Stepwise changes to a minibinder against a TerB family tellurite resistance protein

The target was a TerB family tellurite resistance protein from a Bacteroidota bacterium, possibly a single domain of a longer chain.

Target sequence: MEQKDYILREVEKIGVMLQYLLGKMMPAKSVEEKKDISEEINNELFENIGYDIRSLLKIQKKEFNEIFKYNKGFNLENIELLAELLYKISQKKLNNSKEILQKSLELYEFVNKAGKTFSFDREKQIDKIKNEL

Starting design of the binder: DEEDLEELEERLDDVLRFLAKQRRLRRIWERRGASPEDLAFIERIYRFAKKNERRLRRLIRRAKAALEEEQ

No binding was measured in this work; every structure and every effect described here was computed by a structure prediction model.

The first step joined two changes, R11K in helix 1 and L56F in helix 2. The R11K/L56F variant was predicted to bind the target more avidly than the starting design, and it became the incumbent. Arg11 had sat near the target's Lys88, a like charge. Lys11 instead hydrogen-bonded to the backbone of the target's Leu22 and Met25. Phe56 kept the contact that Leu56 had made with the target's Met26. Relief from the repulsion at Lys88 may have helped, but the two changes were not separated.

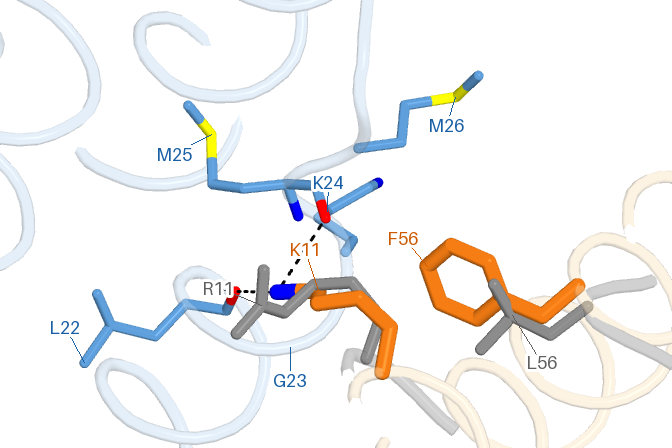
Close-up of R11K and L56F, with the old side chains in gray, the new ones in orange and the target's Leu22, Gly23, Lys24, Met25 and Met26 in blue. The close-ups each come from a single predicted structure, whose polar contacts are dashed; only those that persist from model to model count as bonds in the text.

The second step was L59A, near the end of helix 2. L59A was predicted to be binding-neutral, and the incumbent stayed in place. Leu59 had only grazed the target's Met26, and the much smaller Ala59 did the same. The modelled hydrogen bonds from the binder's Lys11 disappeared, yet the prediction hardly moved. With so little contact at position 59 to begin with, there was probably little to lose.

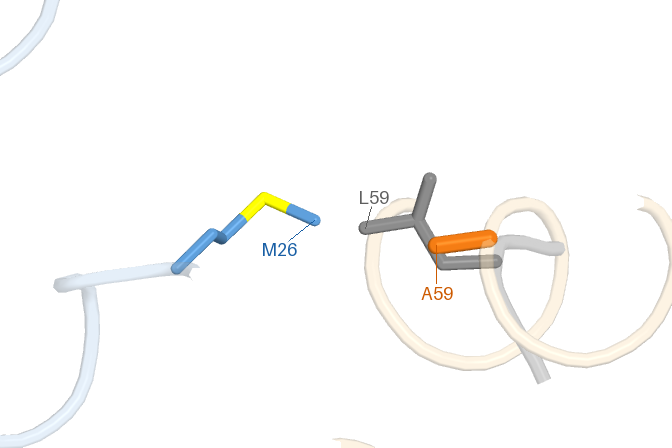
Close-up of L59A beside the target's Met26.

The third step was R44S, in helix 2. The interaction made by the R44S variant was predicted to lose a great deal of strength against the incumbent, and the change was dropped. Arg44 had made only marginal contact with the target's Asn48. For Ser44 the model settled on no trustworthy placement, so its contacts could not be read. The change replaced a long, positively charged side chain with a short, neutral one, but the contacts seen before it do not explain so large a loss.

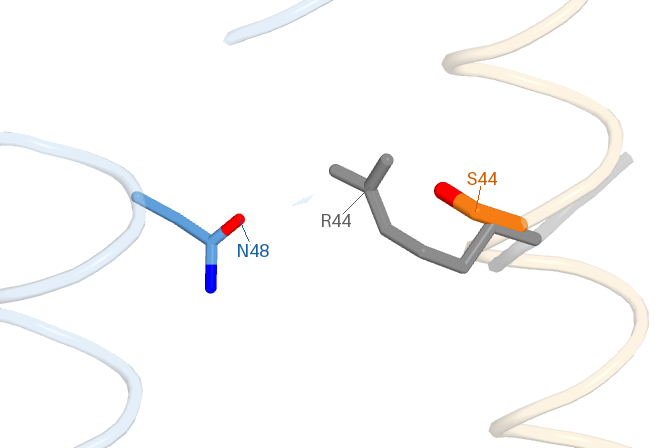
Close-up of R44S beside the target's Asn48.

The fourth step was I45F, in the middle of helix 2. In the model, the I45F variant engaged the target more strongly than the incumbent did, and it became the new incumbent. Ile45 had already rested against the target's Val16, Met17 and Tyr20. Phe45 kept all three and reached Glu44 of the target as well. Elsewhere, the binder's Arg44 now formed a salt bridge with that same Glu44, and Leu25 met the target's Glu12. The larger aromatic ring probably covered more of this mostly non-polar patch.

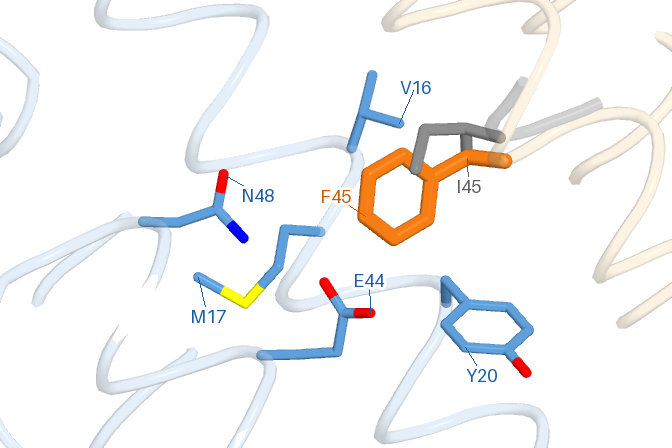
Close-up of I45F with the target's Val16, Met17, Tyr20, Glu44 and Asn48.

The fifth step paired F41Y with F56L, both in helix 2. The pair made for a likely far poorer binder than the incumbent, and it was not kept. Tyr41 held the contacts of Phe41 with the target's Lys13 and Val16, and added hydrogen bonds to the backbone of Lys13 and to Asn48. Leu56 still touched the target's Met26. Lys11 lost its bond to the backbone of Leu22 and came close to Lys88. The local contacts at position 41 looked richer, so they do not account for the result, and neither change can be blamed alone.

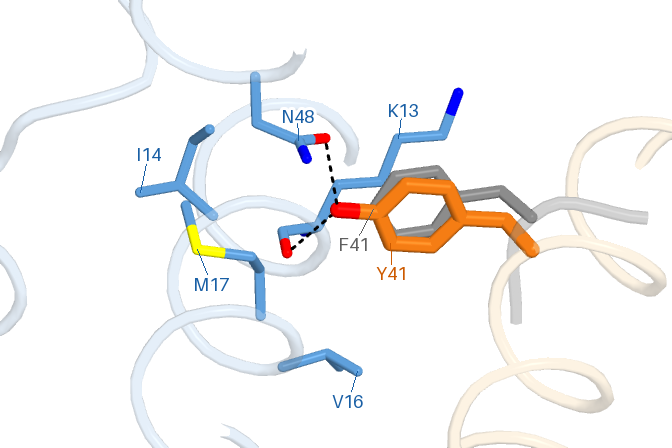
Close-up of F41Y with the target's Lys13, Ile14, Val16, Met17 and Asn48.

The sixth step combined A49F and F56I, again in helix 2. With A49F/F56I in the binder, the complex with the target was predicted to be far less stable, and the incumbent stood. Ala49 had lain lightly against the target's Tyr20, while Phe56 had rested on Met26. The model gave no reliable position for either new side chain. A bulky ring in place of the small Ala49 may have been hard to fit there, though this step did not isolate it.

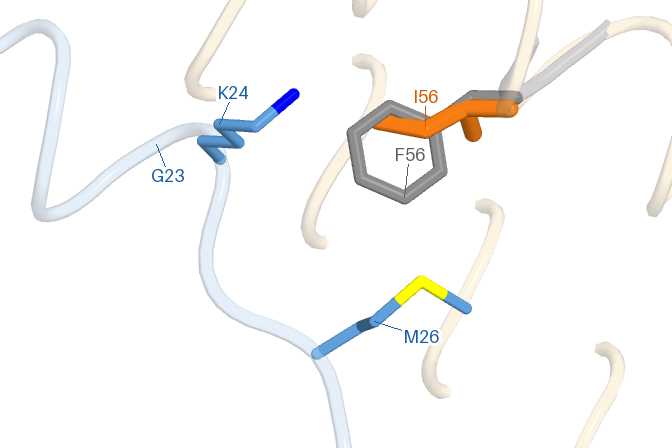
Close-up of F56I, laid onto the earlier design's pose, with the target's Gly23, Lys24 and Met26.

The seventh step joined N52D and L59F on helix 2. The N52D/L59F variant was predicted to bind the target far less avidly than the incumbent, and it was set aside. Asn52 had hydrogen-bonded to the backbone of the target's Gly23 and lain against Lys24. Asp52 gave up both for a salt bridge with Lys24. Phe59 kept the contact of Leu59 with Met26. The new charge pair apparently did not make up for what was lost, but the share owed to each change is unknown.

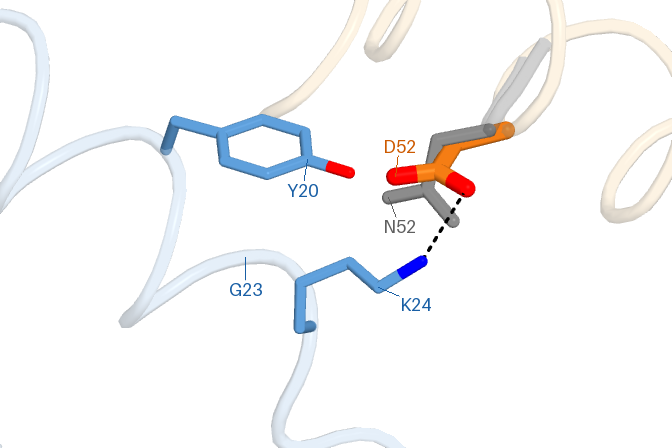
Close-up of N52D with the target's Tyr20, Gly23 and Lys24.

The eighth step was E7Q, near the start of helix 1. E7Q was predicted to be a gain for binding, and it was carried forward. Glu7 had lain against the target's Pro27, and Gln7 did likewise. The change removed a negative charge while keeping a side chain of similar size. No listed contact changed, so the contacts leave the improvement unexplained.

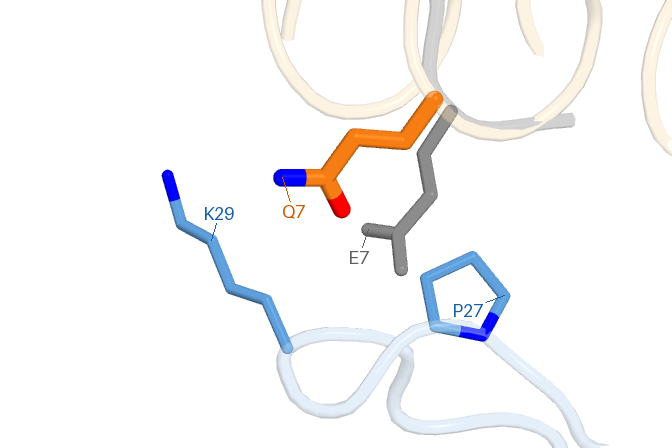
Close-up of E7Q with the target's Pro27 and Lys29.

The ninth step brought together D4N, at the start of helix 1, and R62L, late in helix 2. The interaction made by the D4N/R62L variant was predicted to keep the strength of the incumbent, which was retained. Asp4 had only skirted the target's Lys29, whereas Asn4 settled against Ser30. Arg62 had been at the edge of reach of the target's Glu32, and Leu62 had no lasting contact. Both positions were peripheral, which probably explains the small effect.

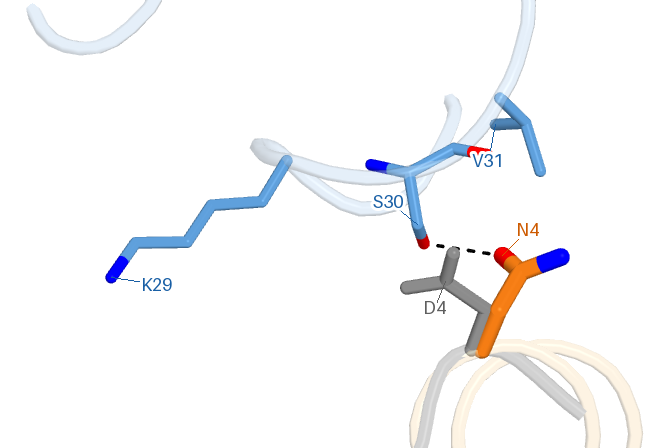
Close-up of D4N with the target's Lys29, Ser30 and Val31.

The tenth step returned to position 4 with D4P. In the model, the D4P variant engaged the target far less strongly than the incumbent did, and it was rejected. Pro4 made no lasting contact. Around it, the binder's Glu3 exchanged a salt bridge with the target's Lys29 for contact with Pro27, Gln7 came away from Pro27, and Lys11 lost its bond to the backbone of Leu22. Proline restricts the backbone, which may have disturbed this end of the helix.

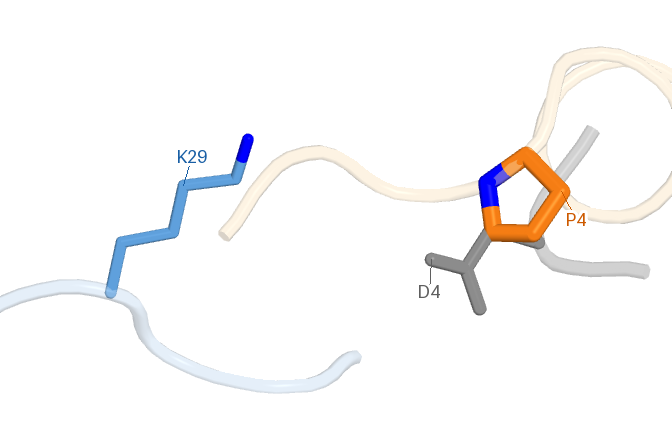
Close-up of D4P with the target's Lys29.

The eleventh step was I28R, towards the end of helix 1. The change made the design a likely better binder than the incumbent, whose place it took. Ile28 had no lasting contact with the target, but Arg28 formed a salt bridge with Glu12. Nearby, the binder's Arg32 paired with the target's Asp5, and Ala34 met Arg9. The gain plausibly came from placing positive charge beside an acidic part of the target.

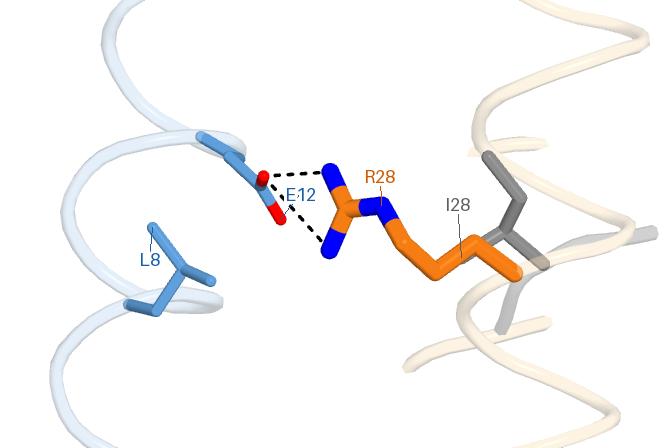
Close-up of I28R with the target's Leu8 and Glu12.

The twelfth step was V15F, in helix 1. With V15F in the binder, the complex with the target was predicted to be far less stable, and the change was discarded. Val15 had just brushed the target's Gly23. Phe15 pressed against both Tyr20 and Gly23, but the whole binder shifted. Asn52 then lost its hydrogen bond to the backbone of Gly23, and Arg55 lost its bond to the backbone of Lys24. The larger side chain probably needed more room than the original pose allowed.

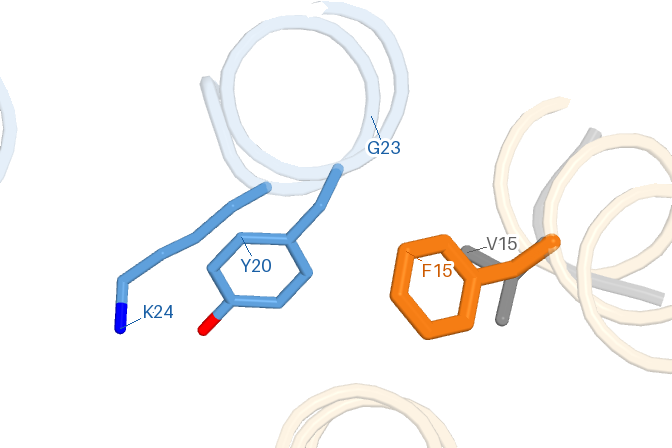
Close-up of V15F with the target's Tyr20, Gly23 and Lys24.

The thirteenth step was W29F, also in helix 1. The W29F variant was predicted to bind the target far less avidly than the incumbent, and it went no further. Trp29 had lain across the target's Arg9, Glu12 and Lys13 and hydrogen-bonded to Glu12. Phe29 touched the same three residues but could not form that bond, as its ring has no polar group. The binder's Arg32 also lost its salt bridge with Asp5. The missing hydrogen bond is a likely part of the loss.

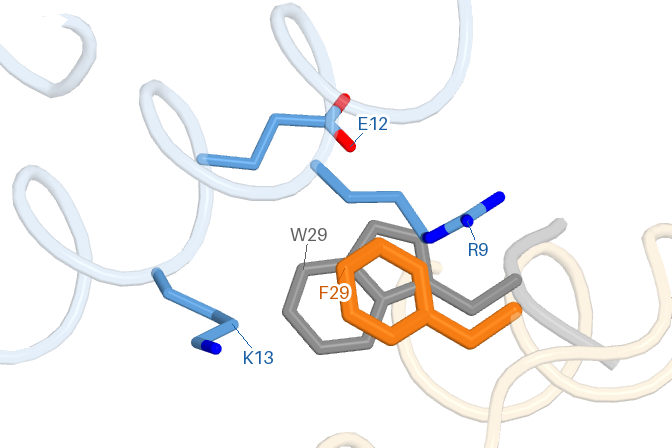
Close-up of W29F with the target's Arg9, Glu12 and Lys13.

The fourteenth step paired S35P, in the loop between the helices, with F48L in helix 2. S35P/F48L was predicted to be a gain for binding, and the pair was carried forward. Ser35 had no lasting contact, and Pro35 came only to the fringe of the target's Arg9. Leu48 kept the contact of Phe48 with Tyr20, while the binder's Phe41 also reached Asn48. Proline may have stiffened the loop, but the gain cannot be assigned to either change.

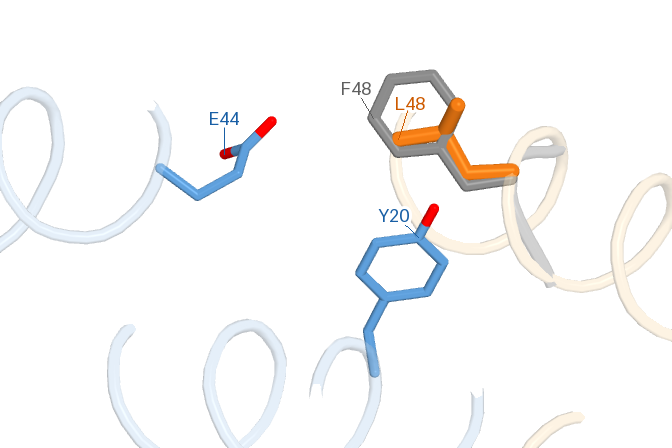
Close-up of F48L with the target's Tyr20 and Glu44.

The fifteenth step was P35I, at the same loop position. The interaction made by the P35I variant was predicted to keep the strength of the incumbent, which was left unchanged. Ile35 lost the slight contact with the target's Arg9, and the binder's Asp38 no longer lay against that residue. Position 35 probably contributed little through direct contact, and proline was evidently not essential there.

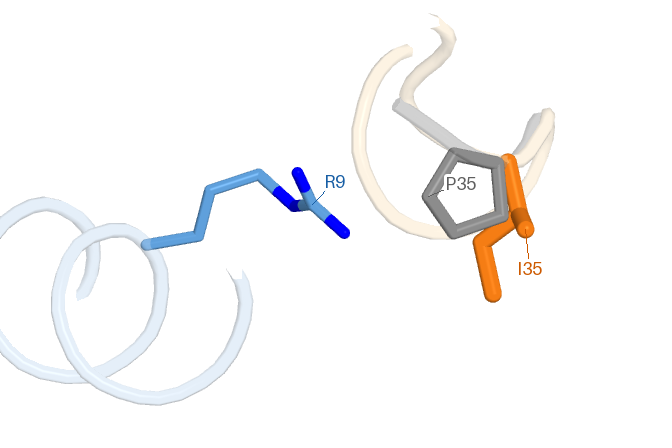
Close-up of P35I with the target's Arg9.

The sixteenth step tested F56I by itself. In the model, the F56I variant engaged the target as strongly as the incumbent did, and the incumbent was kept. Phe56 had rested on the target's Met26; Ile56 made only light contact with Met26 and Gly23. A non-polar side chain of either shape seemed to suffice. The result also suggests that A49F, rather than F56I, was the more harmful half of the sixth step, although the surrounding design had changed since then.

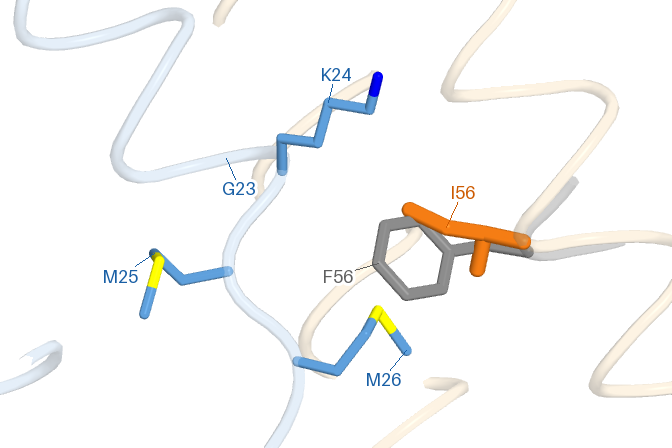
Close-up of F56I with the target's Gly23, Lys24, Met25 and Met26.

The best design overall was therefore the one reached at the fourteenth step, carrying R11K, L56F, I45F, E7Q, I28R, S35P and F48L. It was predicted to bind far better than the starting design.

Final design of the binder: DEEDLEQLEEKLDDVLRFLAKQRRLRRRWERRGAPPEDLAFIERFYRLAKKNERRFRRLIRRAKAALEEEQ

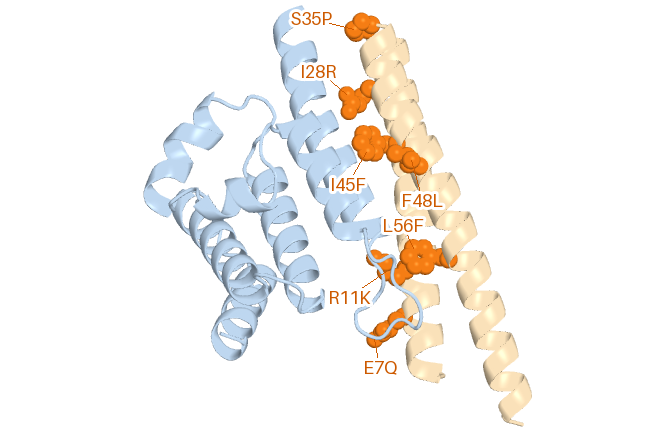
The whole final complex, with the target in pale blue, the binder in pale orange and the side chains that differ from the start as orange spheres.

Taken together, the predictions favored a binder that covers the target's non-polar strip of Val16, Met17 and Tyr20 and matches the charges around it. In helix 2, position 45 favored a large aromatic side chain, Phe over Ile. Leu served at position 48, though it was tested only alongside S35P, and either Phe or Ile served at position 56, next to Met26. Phe41 is best kept, with the caution that Tyr41 was tried only together with F56L.

Charged and polar positions needed closer matching. Arg28 and Arg32 suited the acidic Glu12 and Asp5 of the target, Asp38 suited the basic Arg9 and Lys13, and Arg44, which paired with Glu44, should not become Ser. Trp29 was favored over Phe for both its breadth and its hydrogen bond. Asn52 appeared preferable to Asp, and Lys11 to Arg, though each was tested with a partner. Gln was favored over Glu at position 7, for reasons the contacts do not show.

The predictions advised against Phe at position 15, against Pro at position 4 and, less certainly, against Phe at position 49. Positions 35 and 59 were more forgiving: Ile replaced Pro at the first, and Ala replaced Leu at the second, with little predicted effect.